# Reading a Nanobody Interface on ApaG, One Replacement at a Time

## The target and its site

The target is ApaG, a bacterial protein; the sequence used here may be a single domain of it. The binder is a nanobody, a single antibody domain that reaches its target mainly through three loops, CDR1, CDR2 and CDR3. Every structure and every binding outcome below is computed, and none has been measured in a laboratory.

Target sequence: MNTSSLGDNIQIHIETAYLNEQSDPEAHRYVFSYHITITNHNSFPVQLISRRWVITDGNEQIQEVMGEGVVGEQPVIQPGESYSYTSGTVLPTEVGSMQGHYAMVSEALGEFIAPIPPFTLALPNALH

Starting nanobody: EVQLVESGGGLVQAGGSLRLSCVASGIIYSSFMMAWYRQPPGNERDWVATIIGAITLYADSVKGRFTVSRDNAKNTLYLQMNSLEPEDTATYYCWDLNRNIWGQGTLVTVSS

Here is the predicted structure of the unmutated complex.
């Protein structure tokens, strides 16, 4: 059994927003926030250890971001509970996407990956 | 409980420099999204600078004169302000975007 079945019990909900004040379209700077809620549907606690992001802009340029924790924390999420945080990214284009994963650990079963499904970053009026 | 405390404001003559500090208290942690805003006397609050991880962003009015940085070991956000002008007179606030927490502000007065 691979570690992806443990990740299937980690629910990830994402809400995004465009940060108009921090953006400057004339300088090709588009700032977005993302609010992520991670819910642990396993019967045991899990701890978020690290994240990896693949960020694709509207010109199909790709950036990777990796690091320990999220927003300076490595939260332990109890069975049935959720952890939420807000962070952000900067794109040179009005539209882009993010995807990636969290690396997680449980005392009971060891290390596993919780995939982050792709989500869109866009200005409200950038889609047809 | 996390609180943000700004310091370093004061009276300075035009052309001078100041360094503002914003210390997070209550717990020691690093923050990935923080910002400086300012409110000139009798005016609305304006965005000054934002730091997101390693990325720094500046309002056009301060670009090239102000530098935002942080020291994660000290839980401190800095704003280095150079070539100050009277228009920079304002109360400066730091903001932790992730936790939606504002400081109480530090007054900067730039005299001509």
């Amino acid at each position: 059994m691979n570690t992806s079945s443990l990740g299937d019990n980690i629910q990830i909900h994402i809400e995004t927003a465009y940060l108009n004040e921090q953006s400057d379209p004339e300088a090709h700077r588009y700032v977005f926030s993302y609010h992520i809620t991670i819910t642990n549907h396993n019967s045991f606690p899990v701890q978020l250890i690290s994240r990896r992001w693949v960020i694709t802009d509207g010109n199909e340029q790709i950036q990777e971001v990796m690091g320990e924790g999220v927003v300076g924390e490595q939260p332990v999420i109890q069975p049935g509970e959720s952890y939420s945080y807000t962070s952000g990214t900067v794109l040179p284009t009005e539209v882009g996407s993010m995807q990636g994963h969290y690396a997680m650990v449980s005392e009971a079963l060891g290390e596993f990956i919780a995939p982050i499904p792709p989500f869109t970053l866009a200005l409200p009026n950038a889609l047809h | 409980e996390v609180q943000l405390v700004e310091s370093g404001g004061g009276l300075v003559q035009a052309g001078g420099s100041l360094r503002l500090s914003c210390v997070a208290s209550g717990i020691i942690y690093s923050s990935f999204m923080m910002a400086w805003y300012r409110q000139p006397p009798g005016n609305e609050r304006d965005w000054v600078a934002t730091i997101i991880g390693a990325i720094t962003l500046y309002a056009d009015s301060v670009k090239g004169r102000f530098t935002v940085s942080r020291d994660n070991a000290k839980n401190t956000l800095y704003l280095q302000m150079n070539s100050l002008e009277p228009e920079d007179t304002a109360t400066y606030y730091c903001w932790d975007l992730n936790r939606n927490i504002w400081g109480q502000g530090t007054l900067v007065t730039v005299s001509s």

Residues are numbered sequentially along each chain, so antibody numbering schemes do not apply. In a replacement such as L57M, the first letter is the old binder residue and the last is the new one.

In the starting model, the nanobody faces a mixed surface on the target. E21 and Q22 lie in a helix, V31, G88 and V90 in strands, and V71 in a loop. From CDR1, F32 packs against V71. From CDR2, T50 meets Q22, I52 meets G88, I55 meets V90 and L57 meets V31. Two framework residues help: Y37 hydrogen-bonds to E21 and Q22, and W47 packs against Q22.

Each design below modifies the reference, the best design so far. A design predicted to bind better becomes the new reference; otherwise the reference stands.

## 1. L57M and L97E

L57M is in CDR2, where L57 packs against the target's V31. L97E is in CDR3, where L97 makes only light contact with the target's L19. How much do two leucines matter?

The pair is predicted to impair binding severely, and the reference stands. The model finds no dependable placement for the new side chains, so there are no new contacts to interpret. A likely contributor is E97, which puts a negative charge where a nonpolar side chain had been, but the two replacements are not separated.

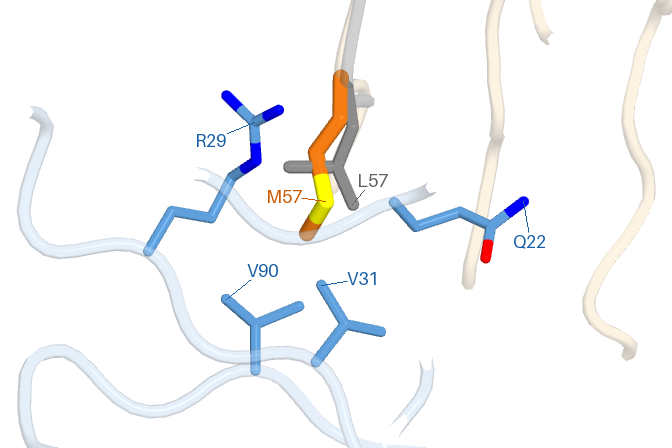
Close-up of L57M laid onto the earlier design's pose, with the old side chain gray, the new one orange and target residues Q22, R29, V31 and V90 blue. Here and below, any dashes link polar atoms that lie close in one sampled model; the discussion ignores those that don't recur across predictions.

## 2. I28K and M33F

Both replacements are in CDR1. I28 has no steady contact with the target, while M33 lightly touches the target's L19 and T86.

The modelled interface improves, and this design becomes the reference. K28 still has no steady contact. F33, however, now packs against the target's L19, S33, S87 and G88. The broad aromatic ring probably fills this part of the surface better than methionine did, though K28 could also contribute.

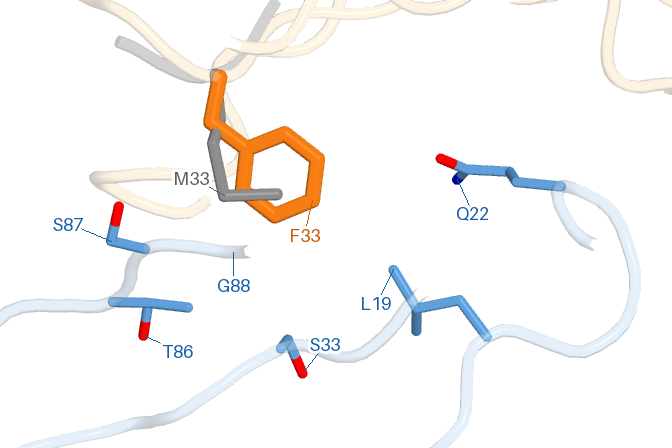
Close-up of M33F with target residues L19, Q22, S33, T86, S87 and G88.

## 3. Y29S and A54G

Y29 in CDR1 and A54 in CDR2 both lack steady target contacts in the reference. One replacement removes an aromatic ring; the other removes a methyl group.

Predicted affinity is lower, so the reference is unchanged. S29 gains a light touch on the target's G72, and G54 still contacts nothing steadily. These contacts do not explain the loss.

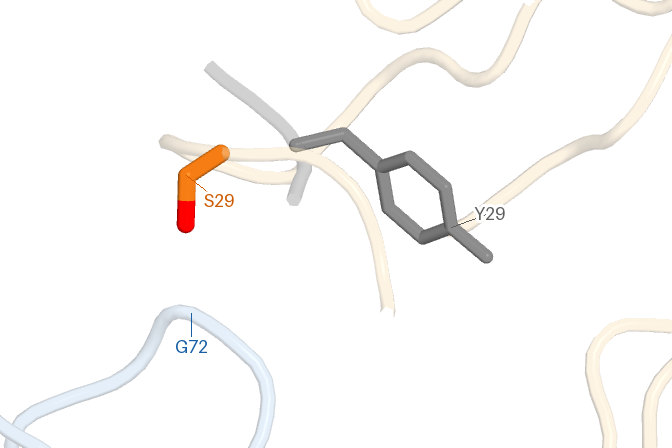
Close-up of Y29S, with the old binder laid onto the new pose and target residue G72 drawn.

## 4. S30L and L97N

S30, in CDR1, brushes the target's V71 and G72. L97, in CDR3, lightly touches L19, Q22 and T86. One replacement adds a nonpolar side chain, and the other takes one away.

The modelled interface deteriorates sharply, and the reference is kept. No reliable pose emerges for either new residue. The polar N97 may be a poor substitute for leucine, but S30L could be equally responsible.

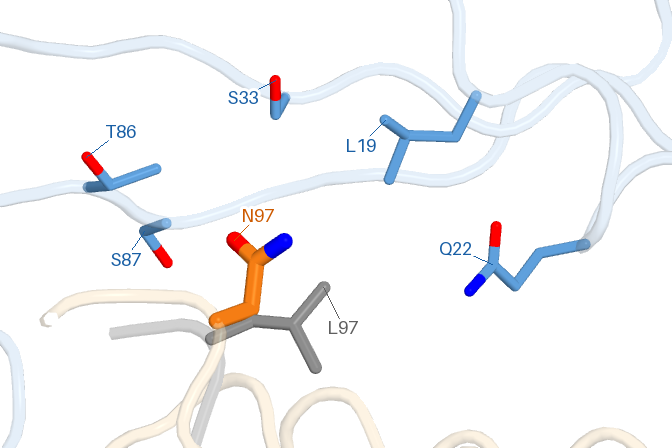
Close-up of L97N with target residues L19, Q22, S33, T86 and S87.

## 5. I27Y and R99A

I27, in CDR1, has no steady target contact. R99, in CDR3, does visible work: it hydrogen-bonds to the backbone of the target's V71 and forms a salt bridge with E73. Alanine can do neither with its side chain.

This design is nevertheless predicted to improve binding, and it becomes the reference. Neither Y27 nor A99 makes a steady contact. Elsewhere, F33 adds packing against the target's Q22 and V31 while losing S87, and L97 now packs against T86. Better nonpolar packing may outweigh the lost salt bridge, but the contacts cannot say which replacement brings it about.

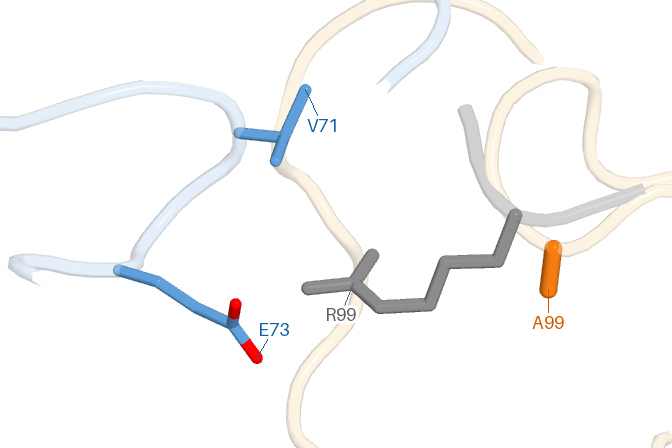
Close-up of R99A with target residues V71 and E73.

## 6. S30F and F33L

Both are in CDR1. S30 lightly touches the target's V71 and G72, while F33 packs against L19, Q22, V31 and G88.

Predicted affinity is much lower, and the reference remains in place. The binder's pose shifts. F30 only grazes V71 and E73, L33 keeps just L19, and L97 loses its packing against T86 and S87. New packing by Y29, I52 and L57 does not make up for this. Leucine is probably too small to cover what the phenylalanine ring covered, although F30 may also disturb the fit.

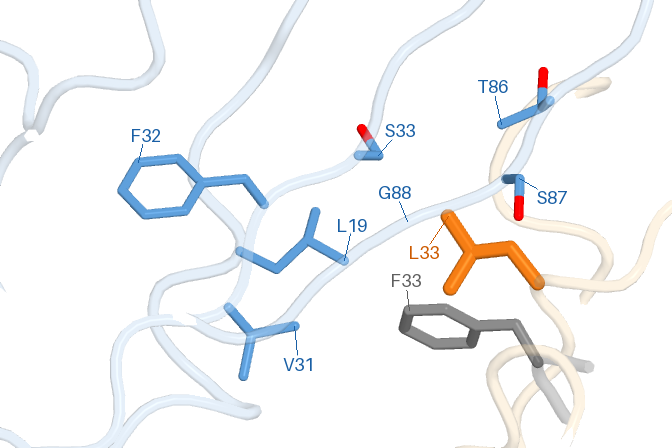
Close-up of F33L with target residues L19, V31, F32, S33, T86, S87 and G88.

## 7. S30G, L57F, L97D and N98D

Four positions change together. S30 brushes the target's V71 and G72. In CDR2, L57 packs against R29. In CDR3, L97 packs against T86 and S87, while N98 packs against V71 and hydrogen-bonds to the backbone of T86.

The result is a large predicted loss, and the reference stays. None of the four new residues has a trustworthy placement. Two added negative charges in CDR3 may suit this surface badly, but no single replacement can be blamed.

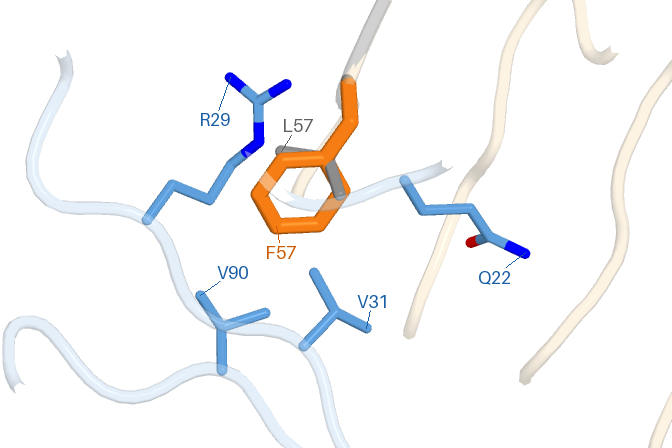
Close-up of L57F laid onto the earlier design's pose, with target residues Q22, R29, V31 and V90.

## 8. L57N and N98Q

L57 again starts from its packing against the target's R29, and N98 from its contact with V71 and its hydrogen bond to the backbone of T86. N98Q keeps the amide group but lengthens the side chain.

This pair is predicted to impair binding badly; the reference does not move. Neither new residue can be placed with confidence. The extra length of Q98 may disrupt a close fit, while N57 trades a nonpolar side chain for a polar one, and the two effects remain tangled.

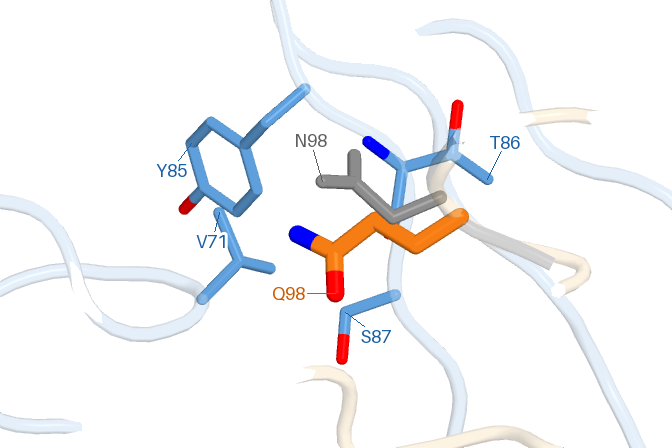
Close-up of N98Q laid onto the earlier design's pose, with target residues V71, Y85, T86 and S87.

## 9. S30F, F32R, T50H and L97Y

In CDR1, S30 brushes the target's V71 and G72, and F32 lightly touches S87 and G88. In CDR2, T50 hydrogen-bonds to and packs against Q22. In CDR3, L97 packs against T86 and S87. F32R swaps an aromatic ring for a positive charge, and the other three replacements add bulk.

The modelled interface is far worse, and the reference holds. No confident arrangement is found for the new side chains. Crowding is a reasonable suspicion, but the model does not show where it would occur.

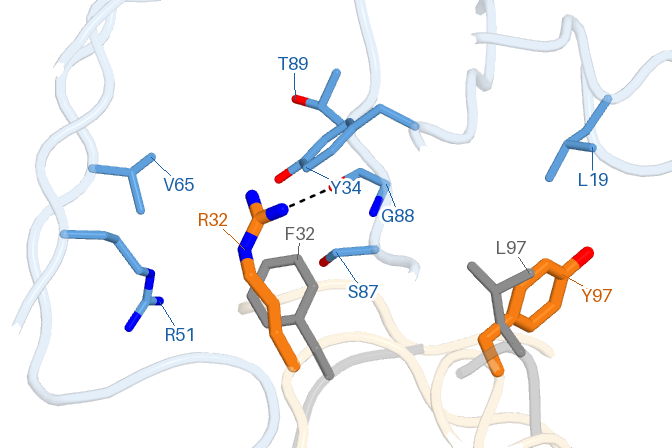
Close-up of L97Y and F32R with target residues L19, Y34, R51, V65, S87, G88 and T89.

## 10. Y29S and F32Y

Y29S returns, this time paired with F32Y, also in CDR1. Y29 has no steady target contact, and F32 only grazes the target's S87 and G88.

Here predicted affinity is higher, and the design becomes the reference. S29 now packs against the target's G72 and hydrogen-bonds to its backbone, with a further bond between the two backbones. Y32 spreads light contacts over R51, V65, V71, S87 and G88. A small polar residue at 29 probably allows the close approach to G72, but its earlier failure alongside A54G shows that the benefit depends on context.

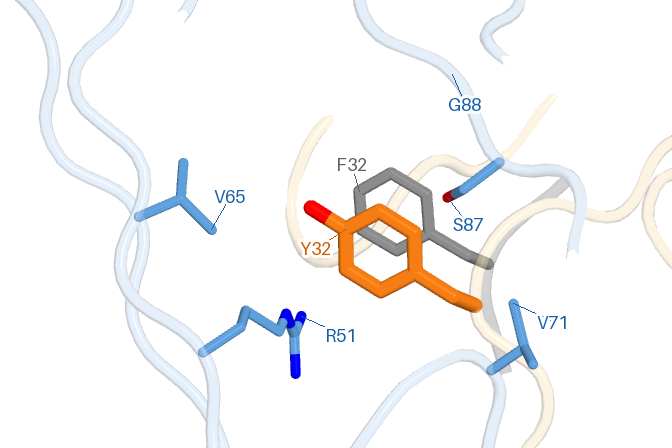
Close-up of F32Y with target residues R51, V65, V71, S87 and G88.

## 11. K28I and Y32D

In the reference, K28 shares a backbone-to-backbone hydrogen bond with the target's G72, and Y32 makes its scattered light contacts. Both lie in CDR1.

Binding is predicted to be weaker, so the reference carries on. I28 merely brushes the target's E73, whereas D32 gains a hydrogen bond to S87. That gain apparently does not repay the lost link to G72, though the pair cannot prove it.

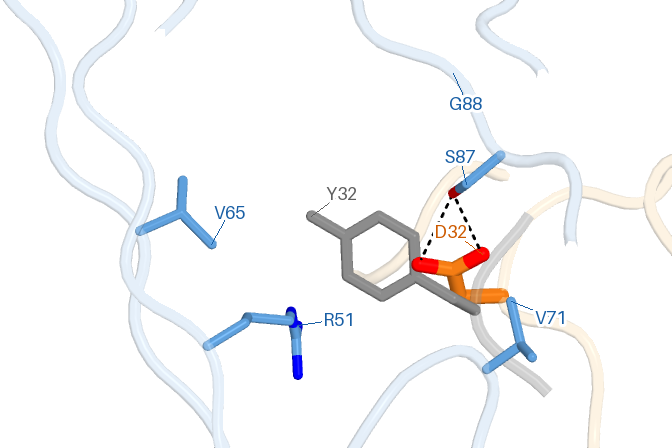
Close-up of Y32D with target residues R51, V65, V71, S87 and G88.

## 12. S30D and Y32F

S30 has its own backbone-to-backbone hydrogen bond with the target's G72. Y32F removes only a hydroxyl group from Y32, which makes light contacts.

The modelled interface deteriorates, and the reference is retained. D30 packs against G72 but lacks the backbone bond, while F32 touches only R51 and S87, and lightly. The lost bond at G72 may matter most, though the two changes are not separated.

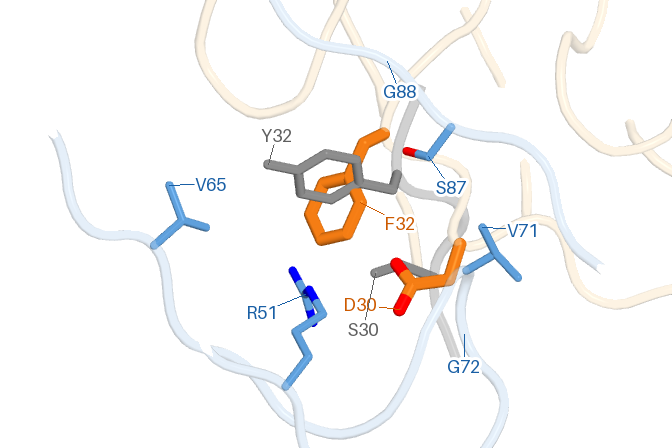
Close-up of Y32F and S30D with target residues R51, V65, V71, G72, S87 and G88.

## 13. F33L and T50S

F33 packs against the target's L19, Q22, V31 and G88. T50 both packs against Q22 and hydrogen-bonds to it. Each replacement is smaller.

Predicted binding falls steeply, leaving the reference as it was. L33 only skims L19, Q22 and G88. S50 keeps its hydrogen bond but not its packing, and Y37 loses its hydrogen bond to Q22. Lost nonpolar surface is the likeliest common thread.

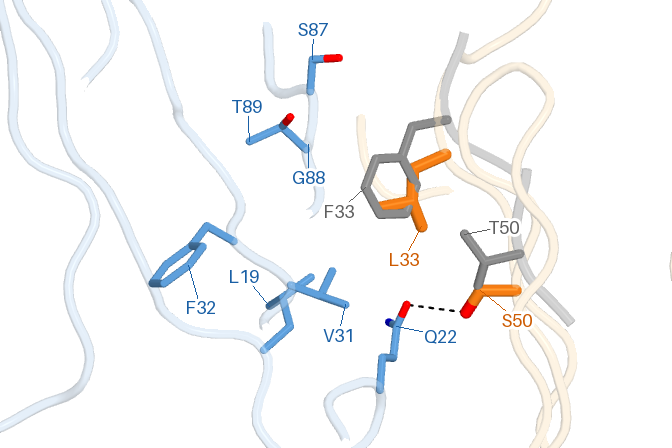
Close-up of F33L and T50S with target residues L19, Q22, V31, F32, S87, G88 and T89.

## 14. Y27I, S29F, Y32H and F33M

Four CDR1 residues change. Y27 lightly touches the target's V71 and E73, S29 is bonded to G72, Y32 has its light contacts, and F33 has its broad packing.

The design is predicted to bind less well, and the reference survives. The pose shifts: I27, F29 and H32 have no steady contact, and M33 packs against the target's S33 and T86 instead. S30 gains a hydrogen bond to E73, but the links to G72 from S29 are gone. The bulk of F29 may prevent that close approach.

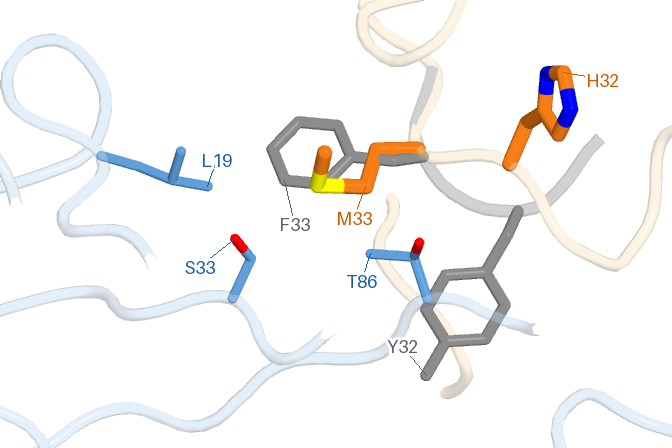
Close-up of F33M and Y32H, with the old binder laid onto the new pose and target residues L19, S33 and T86 drawn.

## 15. S30N and Y32V

S30 again contributes its backbone bond to the target's G72, and Y32 its light touches.

Predicted affinity drops, and the reference is not replaced. N30 packs against E73, V32 packs against V71, and I55 gains packing against V90. Despite these gains, the backbone bond from position 30 is lost, which may explain part of the decline.

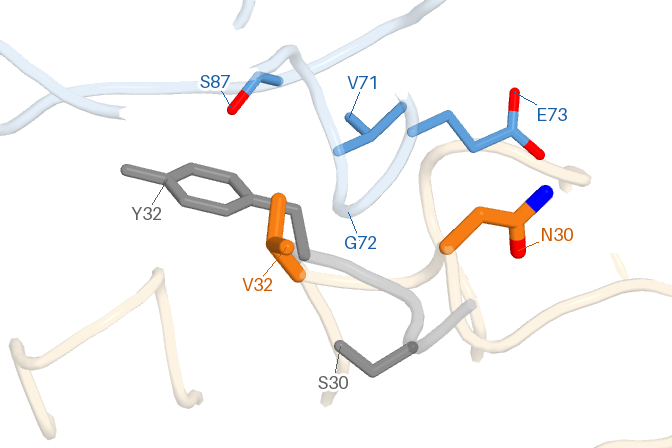
Close-up of S30N and Y32V, with the old binder laid onto the new pose and target residues V71, G72, E73 and S87 drawn.

## 16. Y32A, I52T, I55T and L57I

Y32A strips CDR1 of a lightly touching ring. The other three are in CDR2: I52 grazes the target's V31, G88, T89 and V90, I55 grazes V90, and L57 packs against R29 and V90.

This combination is predicted to improve binding and becomes the reference. A32 touches nothing steadily. T52 hydrogen-bonds to the backbone of G88, T55 packs against V90, and I57 keeps the packing of L57. The new polar contact from T52 is a plausible source of the gain, but the four replacements are not tested apart.

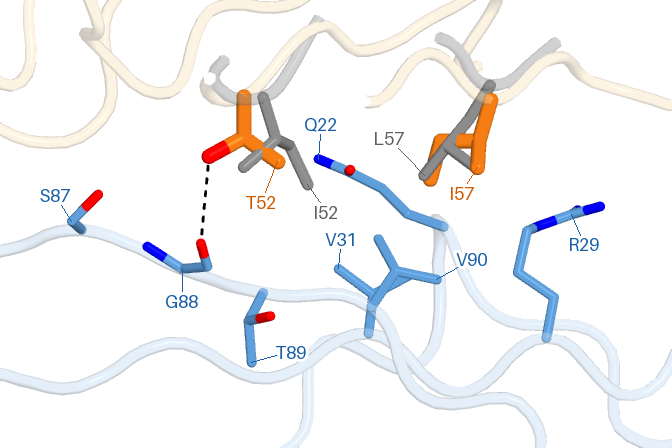
Close-up of L57I and I52T with target residues Q22, R29, V31, S87, G88, T89 and V90.

## The final design

The last reference is the best design overall, and its predicted binding is far better than that of the starting nanobody.

Final nanobody: EVQLVESGGGLVQAGGSLRLSCVASGYKSSSAFMAWYRQPPGNERDWVATITGATTIYADSVKGRFTVSRDNAKNTLYLQMNSLEPEDTATYYCWDLNANIWGQGTLVTVSS

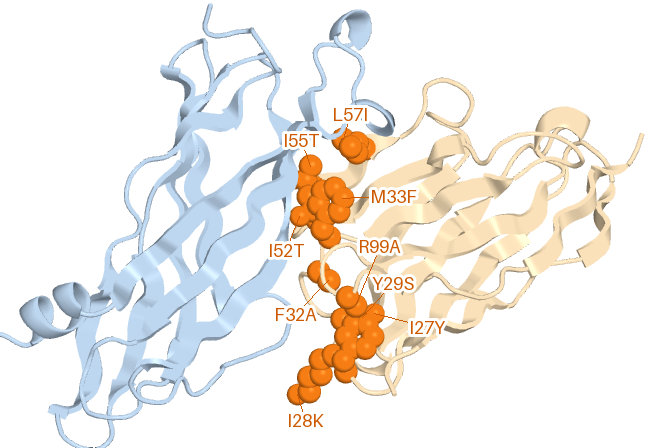
The whole final complex, with the target pale blue, the binder pale orange and the side chains that differ from the start shown as orange spheres.

## What this target wants from a binder

The predictions favor a broad aromatic side chain at position 33, where F33 packs against the target's L19, Q22, V31 and G88. Once F33 is in place, leucine and methionine there appear only in designs that lose, though always with other changes. Nearby, the predictions favor leaving S30 alone: larger, charged and polar substitutes, and even glycine, all sit in losing combinations. Its backbone bond to G72 looks worth protecting. Serine at 29 can support the same region, but its record is mixed. At position 32, alanine features in the best design, so a large side chain does not seem essential.

In CDR2, threonine suits position 50, beside Q22, and position 52, where it reaches the backbone of G88. Position 57 favors a branched nonpolar side chain, leucine or isoleucine, against R29 and V90; methionine, phenylalanine and asparagine all accompany large losses. In CDR3, the predictions favor L97 against T86 and S87, and N98 against V71, Y85 and the backbone of T86. Acidic, polar or aromatic substitutes at 97, and even close relatives of N98, coincide with steep declines. In the framework, Y37 and W47 hold the E21 and Q22 side and were never varied.

What to avoid, then, is shrinking F33, putting a negative charge at position 97, or trading away the G72 contacts for a single new bond elsewhere. Visible contacts are not the whole story, however: removing R99 gave up a salt bridge in a design that still improved. Because every lesson comes from combined replacements, each is best treated as a hypothesis to test one position at a time.